# Reading a nanobody interface on the ribonuclease P protein component

The target is the ribonuclease P protein component from Acanthopleuribacteraceae, and the binder is a nanobody.

Target sequence, numbered from its first residue: MRDKRFLKRNHLRKSSEFQKVFQRGRKVVTYTLIFRVLPNDLPESRIGLTVSRKVGKATKRNLIKRRVREAFRERKALFPQGFDIVISPRRGILERSFQDYQKSFDILLRKLQRSGAPS

Starting nanobody sequence, numbered straight through from its first residue rather than by an antibody scheme: EVQLVESGGGLVQAGGSLRLFCAASGFTFSSYNMAWLRQAPGKRREWVALINRAGWALYADSVKDRFTISRDNAKNTVSLQMNSLKPEDTAIYFCARHVNGDYTLWGQGTQVTVSS

Predicted starting complex, target first:
């Protein structure tokens, strides 16, 4: 059974890792979040968040980060393995509900498919 | 010797199907992500599909729901099932090994021609 906790090994940490995903990843644009997806050479997926200081004060930015991490955590057991994913908020993020974050993750998961499954 | 060899290309009518195969040798196939790319006449080579070593796939928007990438680690093959083919799918199709955003090994390509 896959661990549903959001663990340290599930985070992108280094600036160079973020830059590689920005430069080489495939962009998946949704209503609330933008995902950039790059296959990695690890047994598991990692996520990184970029929340500009221009979005708002630290309290607002921390709320966004918490919501992104929560939406990911809810889906971790079924989450695709082996991708580095950088997540950015879209314009208007402060006006979105948690359900909007959830919908964005569901769109991402629909675009990432198991081998041999009909699409 | 480390190589990728594509097969299964040919001439097919629009609306038809083809299945491409890529045979890998000389490296630990199951440890690598694999991709298909294509190059149409006069165009740049473009990414079509990728399958990571855990078996998850990602597709270009132009082929989503029509093409399916899969891998068989026991046979060291990656394949591309192409359904509902269109004349704009005409290209040389290349199998490639993918590492950290780079293509580190290429096949020679196989021609796919879709007639109207």
């Amino acid at each position: 059974m896959r661990d549903k906790r959001f663990l340290k090994r599930n985070h992108l940490r280094k600036s160079s890792e973020f830059q590689k995903v920005f430069q080489r990843g495939r962009k998946v644009v949704t209503y609330t979040l933008i995902f950039r997806v790059l296959p990695n050479d690890l047994p598991e997926s990692r996520i990184g968040l970029t929340v500009s200081r221009k979005v708002g004060k630290a309290t607002k930015r921390n709320l966004i980060k918490r919501r992104v991490r929560e939406a990911f955590r809810e889906r971790k057991a079924l989450f695709p393995q082996g991708f580095d994913i950088v997540i950015s908020p879209r314009r208007g993020i402060l006006e979105r509900s948690f359900q909007d974050y959830q919908k964005s993750f569901d769109i991402l998961l629909r675009k990432l498919q198991r081998s041999g499954a009909p699409s | 010797e480390v190589q990728l060899v594509e097969s299964g290309g040919g001439l097919v009518q629009a609306g038809g199907s083809l299945r491409l195969f890529c045979a890998a040798s000389g490296f630990t196939f199951s440890s690598y992500n694999m991709a298909w790319l294509r190059q149409a006449p006069g165009k740049r080579r473009e990414w079509v599909a990728l399958i990571n070593r855990a078996g998850w796939a990602l597709y270009a928007d132009s082929v989503k729901d029509r093409f399916t990438i899969s891998r068989d680690n026991a046979k060291n093959t990656v394949s591309l099932q192409m359904n509902s083919l269109k004349p704009e799918d005409t290209a040389i199709y290349f199998c490639a090994r993918h590492v950290n955003g780079d293509y580190t090994l290429w096949g020679q390509g196989t021609q796919v021609t879709v007639s109207s």

Every structure, contact and binding effect described here is inferred by computation; none has been observed in an experiment.

## The tip of CDR3

The first substitution is Gly101 to Tyr, in CDR3 of the binder. The new design is expected to be a stronger binder than the starting one, and it becomes the working design. Gly101 has only slight contact with the target's Arg24 and Leu38. Tyr101 lies against Glu17, Lys20, Val21 and Leu38, and its side chain hydrogen-bonds to Arg46 and Asp84. Its backbone also bonds to Arg24. Nearby, Asn100 exchanges its backbone bond to Arg24 and its side-chain bond to Asp41 for a backbone bond to Asp41. The likely benefit is a large aromatic ring with a polar end, where glycine has no side chain.

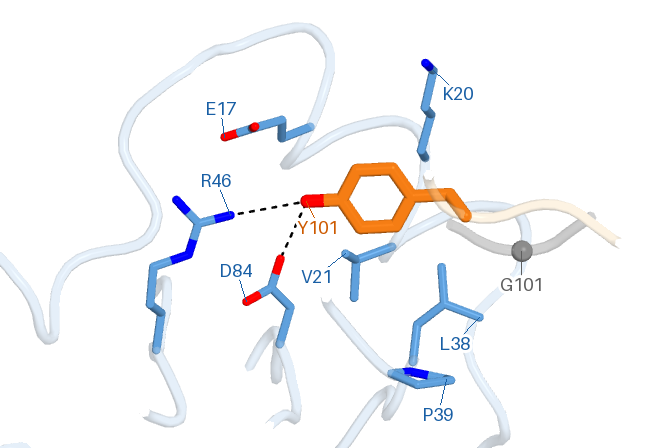
Close-up of Gly101 to Tyr, with the old side chain in gray, the new one in orange and target residues Glu17, Lys20, Val21, Leu38, Pro39, Arg46 and Asp84 in blue. In every panel, a dashed line is a polar contact in that particular model; the text goes by what most predictions agree on, which may be fewer bonds.

The next substitution falls at the same position: Tyr101 to Ser. It is predicted to destabilize the complex severely, so the working design keeps Tyr101. The tyrosine's contacts with the helix residues Glu17, Lys20 and Val21, and with Arg46 and Asp84 on the strands, have no dependable replacement, because the model cannot place Ser101 with confidence. Serine keeps a hydroxyl but loses the ring, and is probably too small to fill the same space.

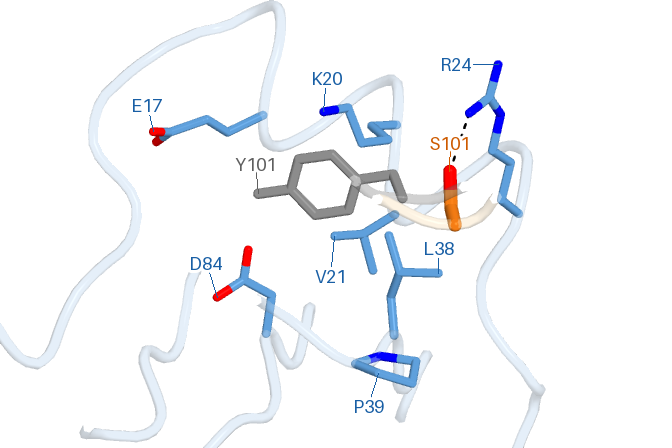
Close-up of Tyr101 to Ser, with target residues Glu17, Lys20, Val21, Arg24, Leu38, Pro39 and Asp84.

## CDR2 against the target's loops

In CDR2, Trp56 is changed to Gln. Predicted affinity decreases, and Trp56 stays. In the working design, Trp56 spreads over the target's Pro80, Phe83, Leu112, Gln113 and Arg114. Gln56 still touches Pro80 and Phe83, reaches Pro118, and gains a side-chain hydrogen bond to the backbone of Gln81, but it gives up Leu112, Gln113 and Arg114. Elsewhere, the binder's Asp65 forms a salt bridge with Arg114, while Asn52 loses its contact with Phe83. The new polar bonds probably do not make up for the lost aromatic surface.

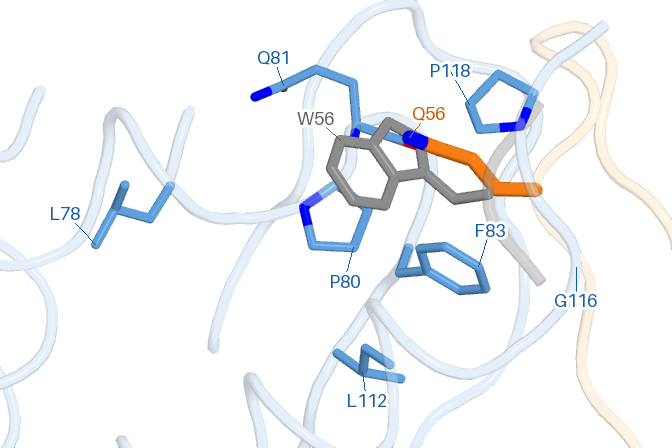
Close-up of Trp56 to Gln, with target residues Leu78, Pro80, Gln81, Phe83, Leu112, Gly116 and Pro118.

Also in CDR2, Ala54 is replaced by Arg. Predicted affinity is essentially unchanged, and the working design goes forward with Ala54. Both residues make a backbone hydrogen bond to the target's Arg114. The longer Arg54 adds a side-chain hydrogen bond to Gln81 and lies against it, and small contacts appear from the binder's Ile51 to Ser115 and from His98 to Leu38. The contacts do not show why these additions bring no predicted gain; one possibility is that holding a long, flexible side chain in place costs about as much as it returns.

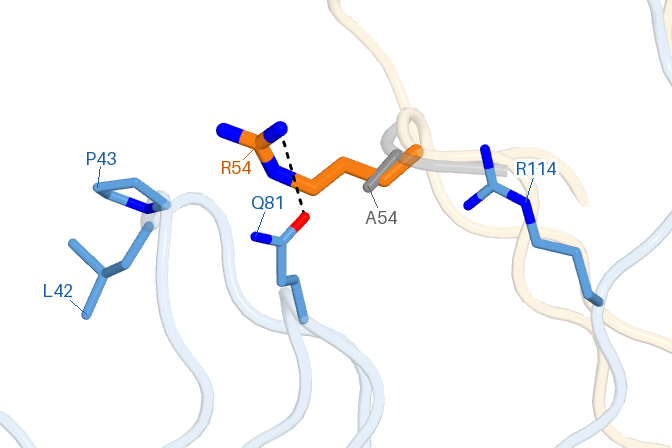
Close-up of Ala54 to Arg, with target residues Leu42, Pro43, Gln81 and Arg114.

Trp56 is then changed to Arg. This design is expected to be a far weaker binder, and Trp56 is retained. The tryptophan's broad contact with Pro80, Phe83 and the Leu112 to Arg114 stretch disappears, and the model finds no reliable position for Arg56. Arginine is long but charged and not aromatic, so it is probably a poor substitute on this largely nonpolar surface, which also has the positively charged Arg114 at its edge.

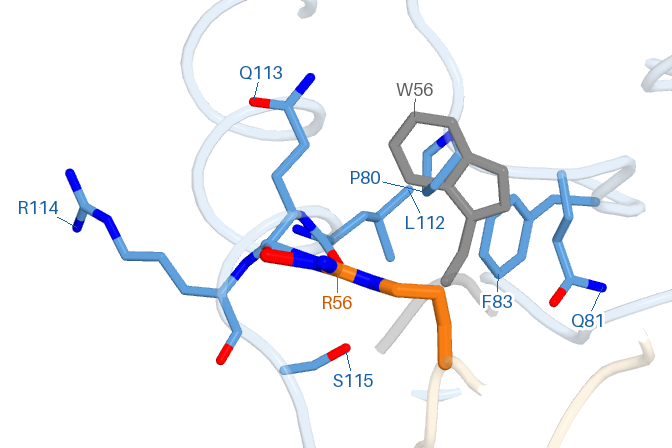
Close-up of Trp56 to Arg, with target residues Pro80, Gln81, Phe83, Leu112, Gln113, Arg114 and Ser115.

At the start of CDR2, Leu50 becomes Gly. The substitution is predicted to destabilize the complex greatly, and Leu50 remains in the working design. Leu50 rests against the target's Pro39, whereas Gly50 has no lasting contact with the target. Ala54 picks up a contact with Gln81, which evidently does not compensate. The simplest inference is that removing a nonpolar side chain leaves Pro39 poorly covered.

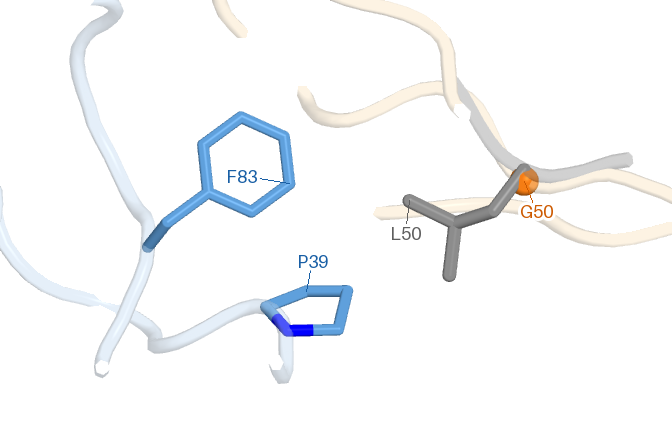
Close-up of Leu50 to Gly, with target residues Pro39 and Phe83.

## CDR3 beside Pro39, Asp41 and Arg24

Back in CDR3, Asn100 is changed to Ser, next to Tyr101. Predicted affinity increases, and the design with Ser100 becomes the working design. Asn100 bonds to the target's Asp41 through its backbone alone. Ser100 keeps that bond and adds one from its side chain to Asp41. Around it, Leu50 now reaches Phe83 and Leu58 reaches Lys111, though Asn33 loses its side-chain bond to the backbone of Asn40. A short, polar side chain probably suits the space beside Asp41.

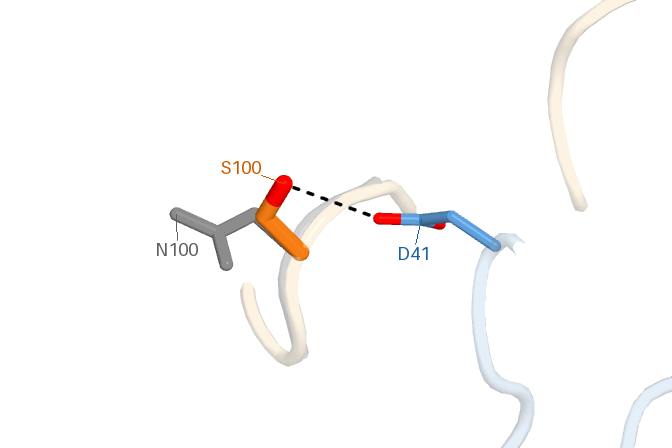
Close-up of Asn100 to Ser, with target residue Asp41.

His98, at the beginning of CDR3, is replaced by Asn. This is expected to be a much weaker binder, and His98 is kept. The histidine lies against Leu38 and Pro39 of the target, while Asn98 only grazes Pro39. Other contacts go too: Asn33 with Pro39, Leu58 with Lys111, and the side-chain bond from Ser100 to Asp41. Asparagine is polar but smaller and lacks an aromatic ring, which probably leaves this nonpolar patch less well covered.

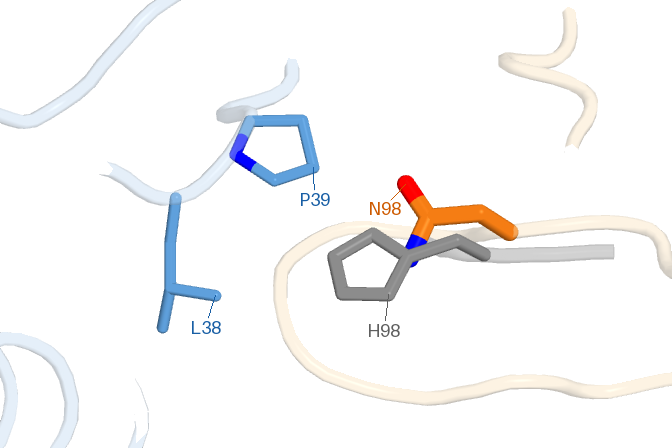
Close-up of His98 to Asn, with target residues Leu38 and Pro39.

Asp102, on the other side of Tyr101, is changed to Leu. Predicted affinity decreases, so Asp102 remains. The listed contacts explain little, since both residues touch the target's Arg24 only lightly. Charge offers a plausible reason: aspartate is negative and Arg24 positive, so the two can attract each other even without a close contact, and leucine cannot take part in that attraction.

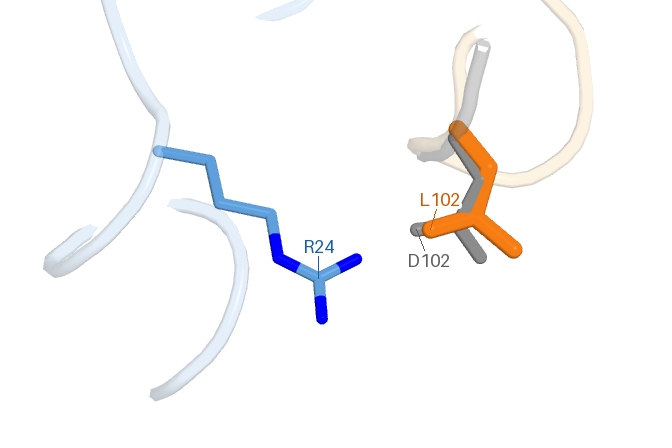
Close-up of Asp102 to Leu, with target residue Arg24.

Tyr101 is changed to Gly, restoring the starting residue at this position but now beside Ser100. The complex is predicted to be strongly destabilized, and Tyr101 stays. Gly101 makes only faint contact with Arg24, Leu38 and Pro39, in place of the tyrosine's contacts with the helix and its bonds to Arg24, Arg46 and Asp84. Asn33, Leu50 and Leu58 also lose contacts, with Pro39, Phe83 and Lys111 respectively. As with serine, the missing ring is the likely problem.

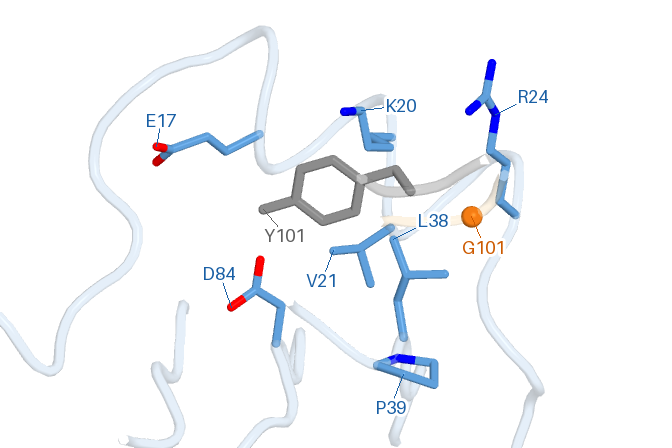
Close-up of Tyr101 to Gly, with target residues Glu17, Lys20, Val21, Arg24, Leu38, Pro39 and Asp84.

## CDR2 along the Gln113 segment

Trp56 is changed to Gly. Predicted affinity falls sharply, and Trp56 is again retained. In the current working design the tryptophan covers Pro80, Gln81, Phe83, Leu112, Gln113 and Arg114. Gly56 has no side chain to cover any of them, and the model does not place it reliably. The loss of a large aromatic surface is the likely cause.

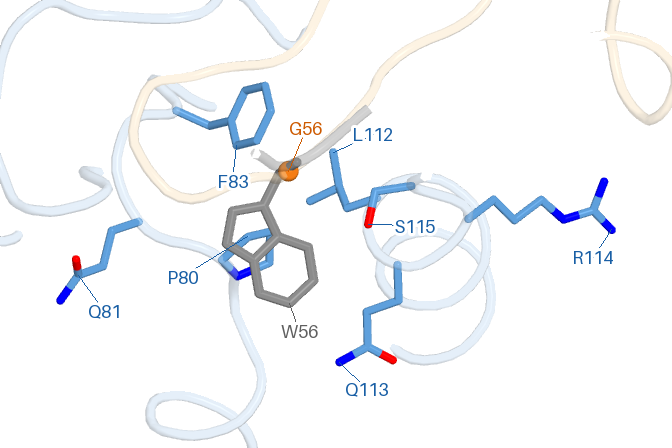
Close-up of Trp56 to Gly, with target residues Pro80, Gln81, Phe83, Leu112, Gln113, Arg114 and Ser115.

Its neighbor Ala57 is replaced by Thr. This design is expected to be a stronger binder, and it becomes the working design. Both residues pair with the target's Gln113 backbone to backbone. Thr57 adds a side-chain hydrogen bond to the backbone of Gln113 and a contact with Ser115. Asn33 regains its bond to the backbone of Asn40, and Asn52 gains one to the backbone of Gly82. Threonine probably helps by adding a hydroxyl with little extra bulk.

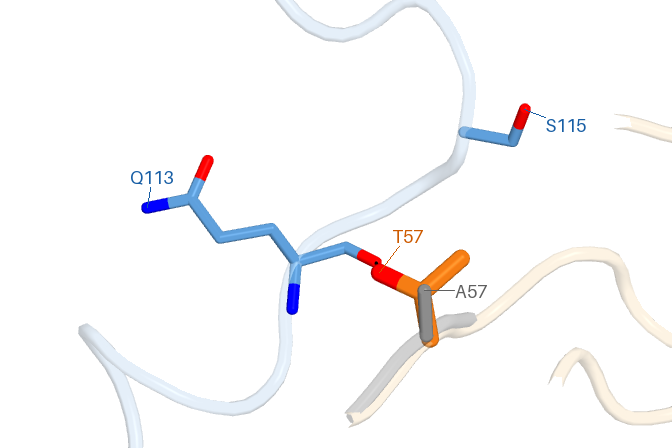
Close-up of Ala57 to Thr, with target residues Gln113 and Ser115.

Leu50 is changed to Phe. The substitution is predicted to destabilize the complex greatly, and the working design keeps Leu50. Phe50 touches the same target residues as leucine, Pro39 and Phe83, so its own contacts do not explain the result. Its surroundings do shift: Asn33 leaves Pro39, and Asn52 loses Phe83 and its bond to Gly82. New contacts from Leu58 to Phe83, and from Tyr59 and Asp61 to Arg26, do not offset this. The larger ring probably crowds its neighbors.

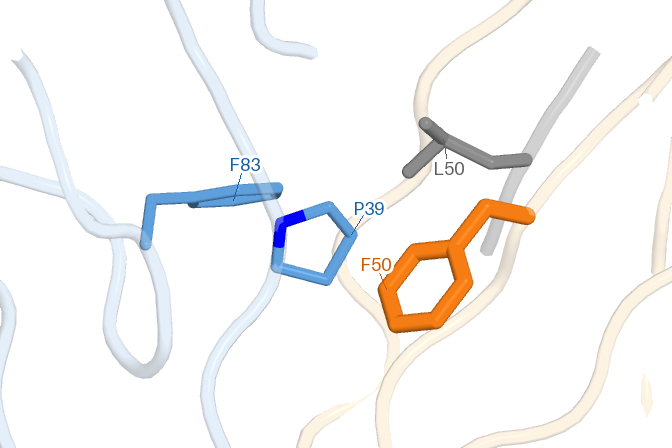
Close-up of Leu50 to Phe, with target residues Pro39 and Phe83.

## CDR3 at Asp41 and the helix

Ser100 is changed to Thr. Predicted affinity decreases, and Ser100 remains. Thr100 keeps both the backbone and side-chain bonds to Asp41, so the contacts at this position offer no explanation. The only recorded loss is farther away, in the bond from Asn52 to the backbone of Gly82. The added methyl group may be slightly too bulky here, but that is tentative.

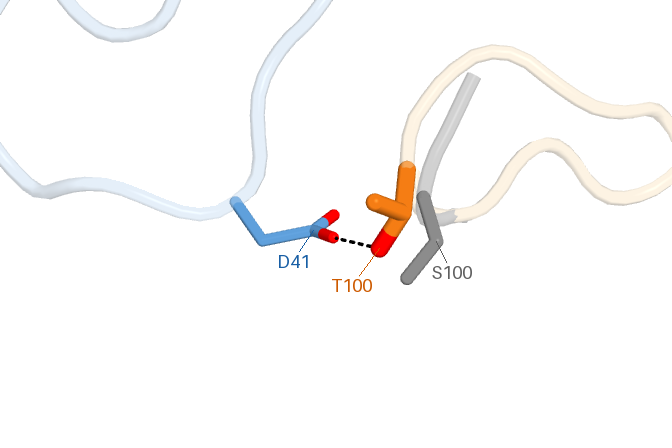
Close-up of Ser100 to Thr, with target residue Asp41.

Tyr101 is changed to Phe, which differs only by lacking the hydroxyl. The design is nevertheless expected to be a far weaker binder, and Tyr101 stays. Phe101 still rests against Glu17, Lys20 and Leu38 and keeps the backbone bond to Arg24. It loses Val21 and the side-chain bonds to Arg46 and Asp84, while Asn52 loses its bond to Gly82. The ring alone is apparently not enough; the polar hydroxyl probably matters as well.

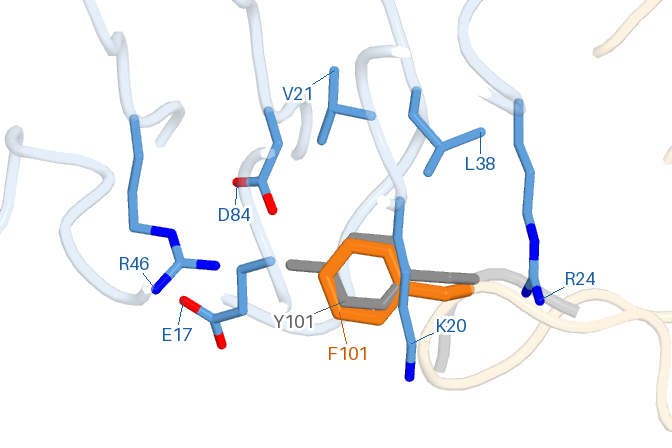
Close-up of Tyr101 to Phe, with target residues Glu17, Lys20, Val21, Arg24, Leu38, Arg46 and Asp84.

## Where the three CDRs meet the target

Trp56 to Gly appears once more, this time with Thr57 alongside. Again the complex is predicted to be strongly destabilized, and Trp56 is kept. The tryptophan's contacts with Pro80, Gln81, Phe83 and the Leu112 to Arg114 stretch vanish, and Gly56 is not placed reliably. The improved neighbor evidently does not make up for the missing aromatic side chain.

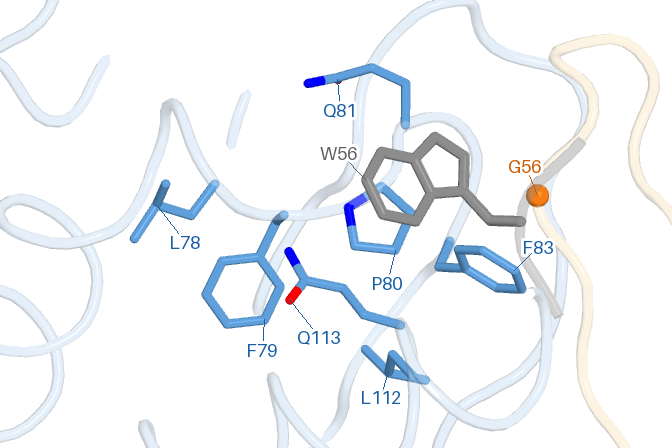
Close-up of Trp56 to Gly beside Thr57, with target residues Leu78, Phe79, Pro80, Gln81, Phe83, Leu112 and Gln113.

In CDR1, Asn33 is changed to Tyr. Predicted affinity drops sharply, and Asn33 remains. Asn33 lies against Pro39 and hydrogen-bonds through its side chain to the backbone of Asn40. The model gives Tyr33 no trustworthy position, so neither contact can be counted on. Tyrosine is much larger, and probably does not fit where the compact asparagine does.

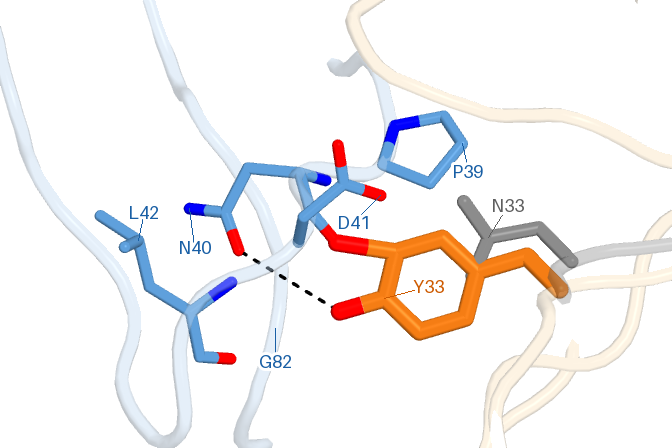
Close-up of Asn33 to Tyr, with target residues Pro39, Asn40, Asp41, Leu42 and Gly82.

Ser100 is changed to Gly. This is expected to be a weaker binder, and Ser100 is retained. Gly100 keeps the backbone bond to Asp41 but has no side chain to make the second one. Asn33 also leaves Pro39, and Asn52 loses Phe83 and its bond to Gly82. Losing the polar side chain beside Asp41 is a plausible reason for the decline.

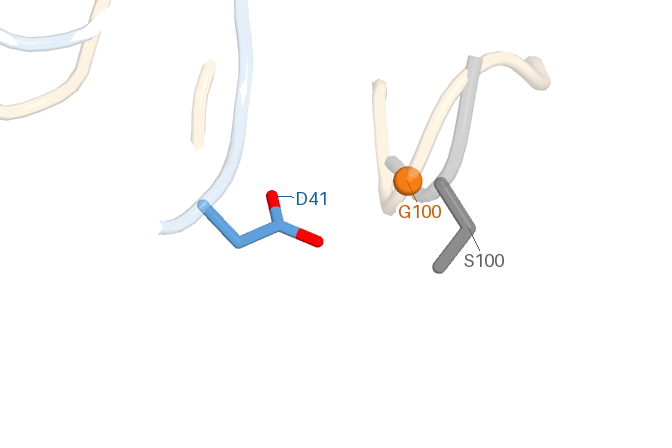
Close-up of Ser100 to Gly, with target residue Asp41.

Thr57 is changed to Leu. The substitution is predicted to destabilize the complex greatly, and the working design keeps Thr57. Leu57 preserves the backbone pairing with Gln113 and touches Gln113, Arg114 and Ser115, but loses the side-chain bond to the backbone of Gln113. Asn33, Leu50 and Asn52 lose contacts as well, despite new bonds from Tyr59 and Asp61 to Arg26. Alanine also lacks that side-chain bond and is tolerated far better, so leucine's bulk is probably the larger problem.

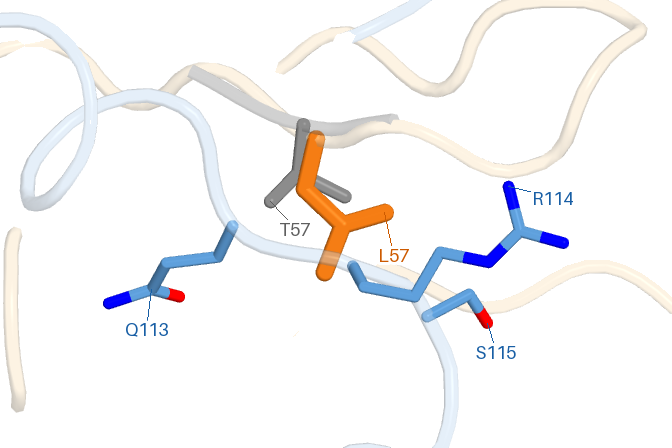
Close-up of Thr57 to Leu, with target residues Gln113, Arg114 and Ser115.

## The finished design

The best design overall carries Tyr101, Ser100 and Thr57, and is expected to be a far stronger binder than the starting nanobody.

Final nanobody sequence: EVQLVESGGGLVQAGGSLRLFCAASGFTFSSYNMAWLRQAPGKRREWVALINRAGWTLYADSVKDRFTISRDNAKNTVSLQMNSLKPEDTAIYFCARHVSYDYTLWGQGTQVTVSS

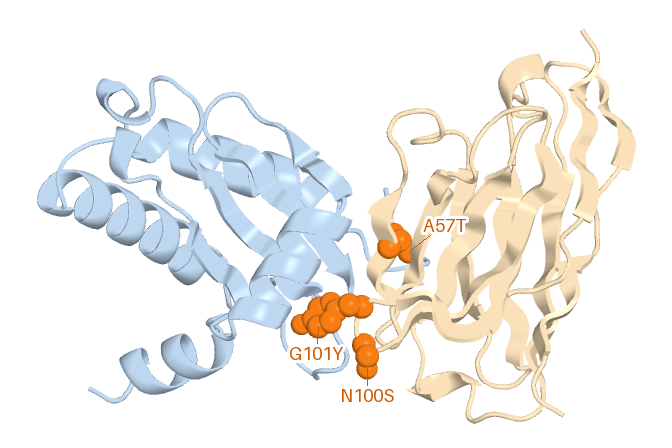
The whole final complex, with the target in pale blue, the binder in pale orange and the side chains that differ from the start shown as orange spheres.

## What this target wants from a binder

The predictions favor anchoring the interface at two places. In CDR3, position 101 wants tyrosine: a ring to lie along the helix at Glu17 and Lys20, and a hydroxyl to bond with Arg46 and Asp84. Glycine, serine and phenylalanine each lack part of that combination, and all are predicted to be much weaker. In CDR2, position 56 wants tryptophan to cover Pro80, Phe83 and Leu112. Glutamine is the least damaging replacement seen there, while glycine and arginine cost far more.

Around these anchors, the predictions favor side chains of closely matched size. Position 50 wants leucine against Pro39 and Phe83, neither trimmed to glycine nor enlarged to phenylalanine. Position 57 wants threonine, which improves on alanine, whereas leucine is strongly disfavored. Position 100 wants serine beside Asp41 over asparagine, glycine or threonine, though the contacts do not explain why threonine falls short.

At positions 33, 98 and 102, a single replacement each supports keeping compact asparagine near Pro39 and Asn40, histidine over Leu38 and Pro39, and negatively charged aspartate near Arg24. Position 54 appears tolerant, since arginine there neither helps nor hurts.

What to avoid is stripping side chains from the nonpolar patches, putting a positive charge in place of Trp56, and adding bulk where a small residue already fits. A new contact is not a gain in itself: several of the weaker designs form new bonds while losing better-placed ones.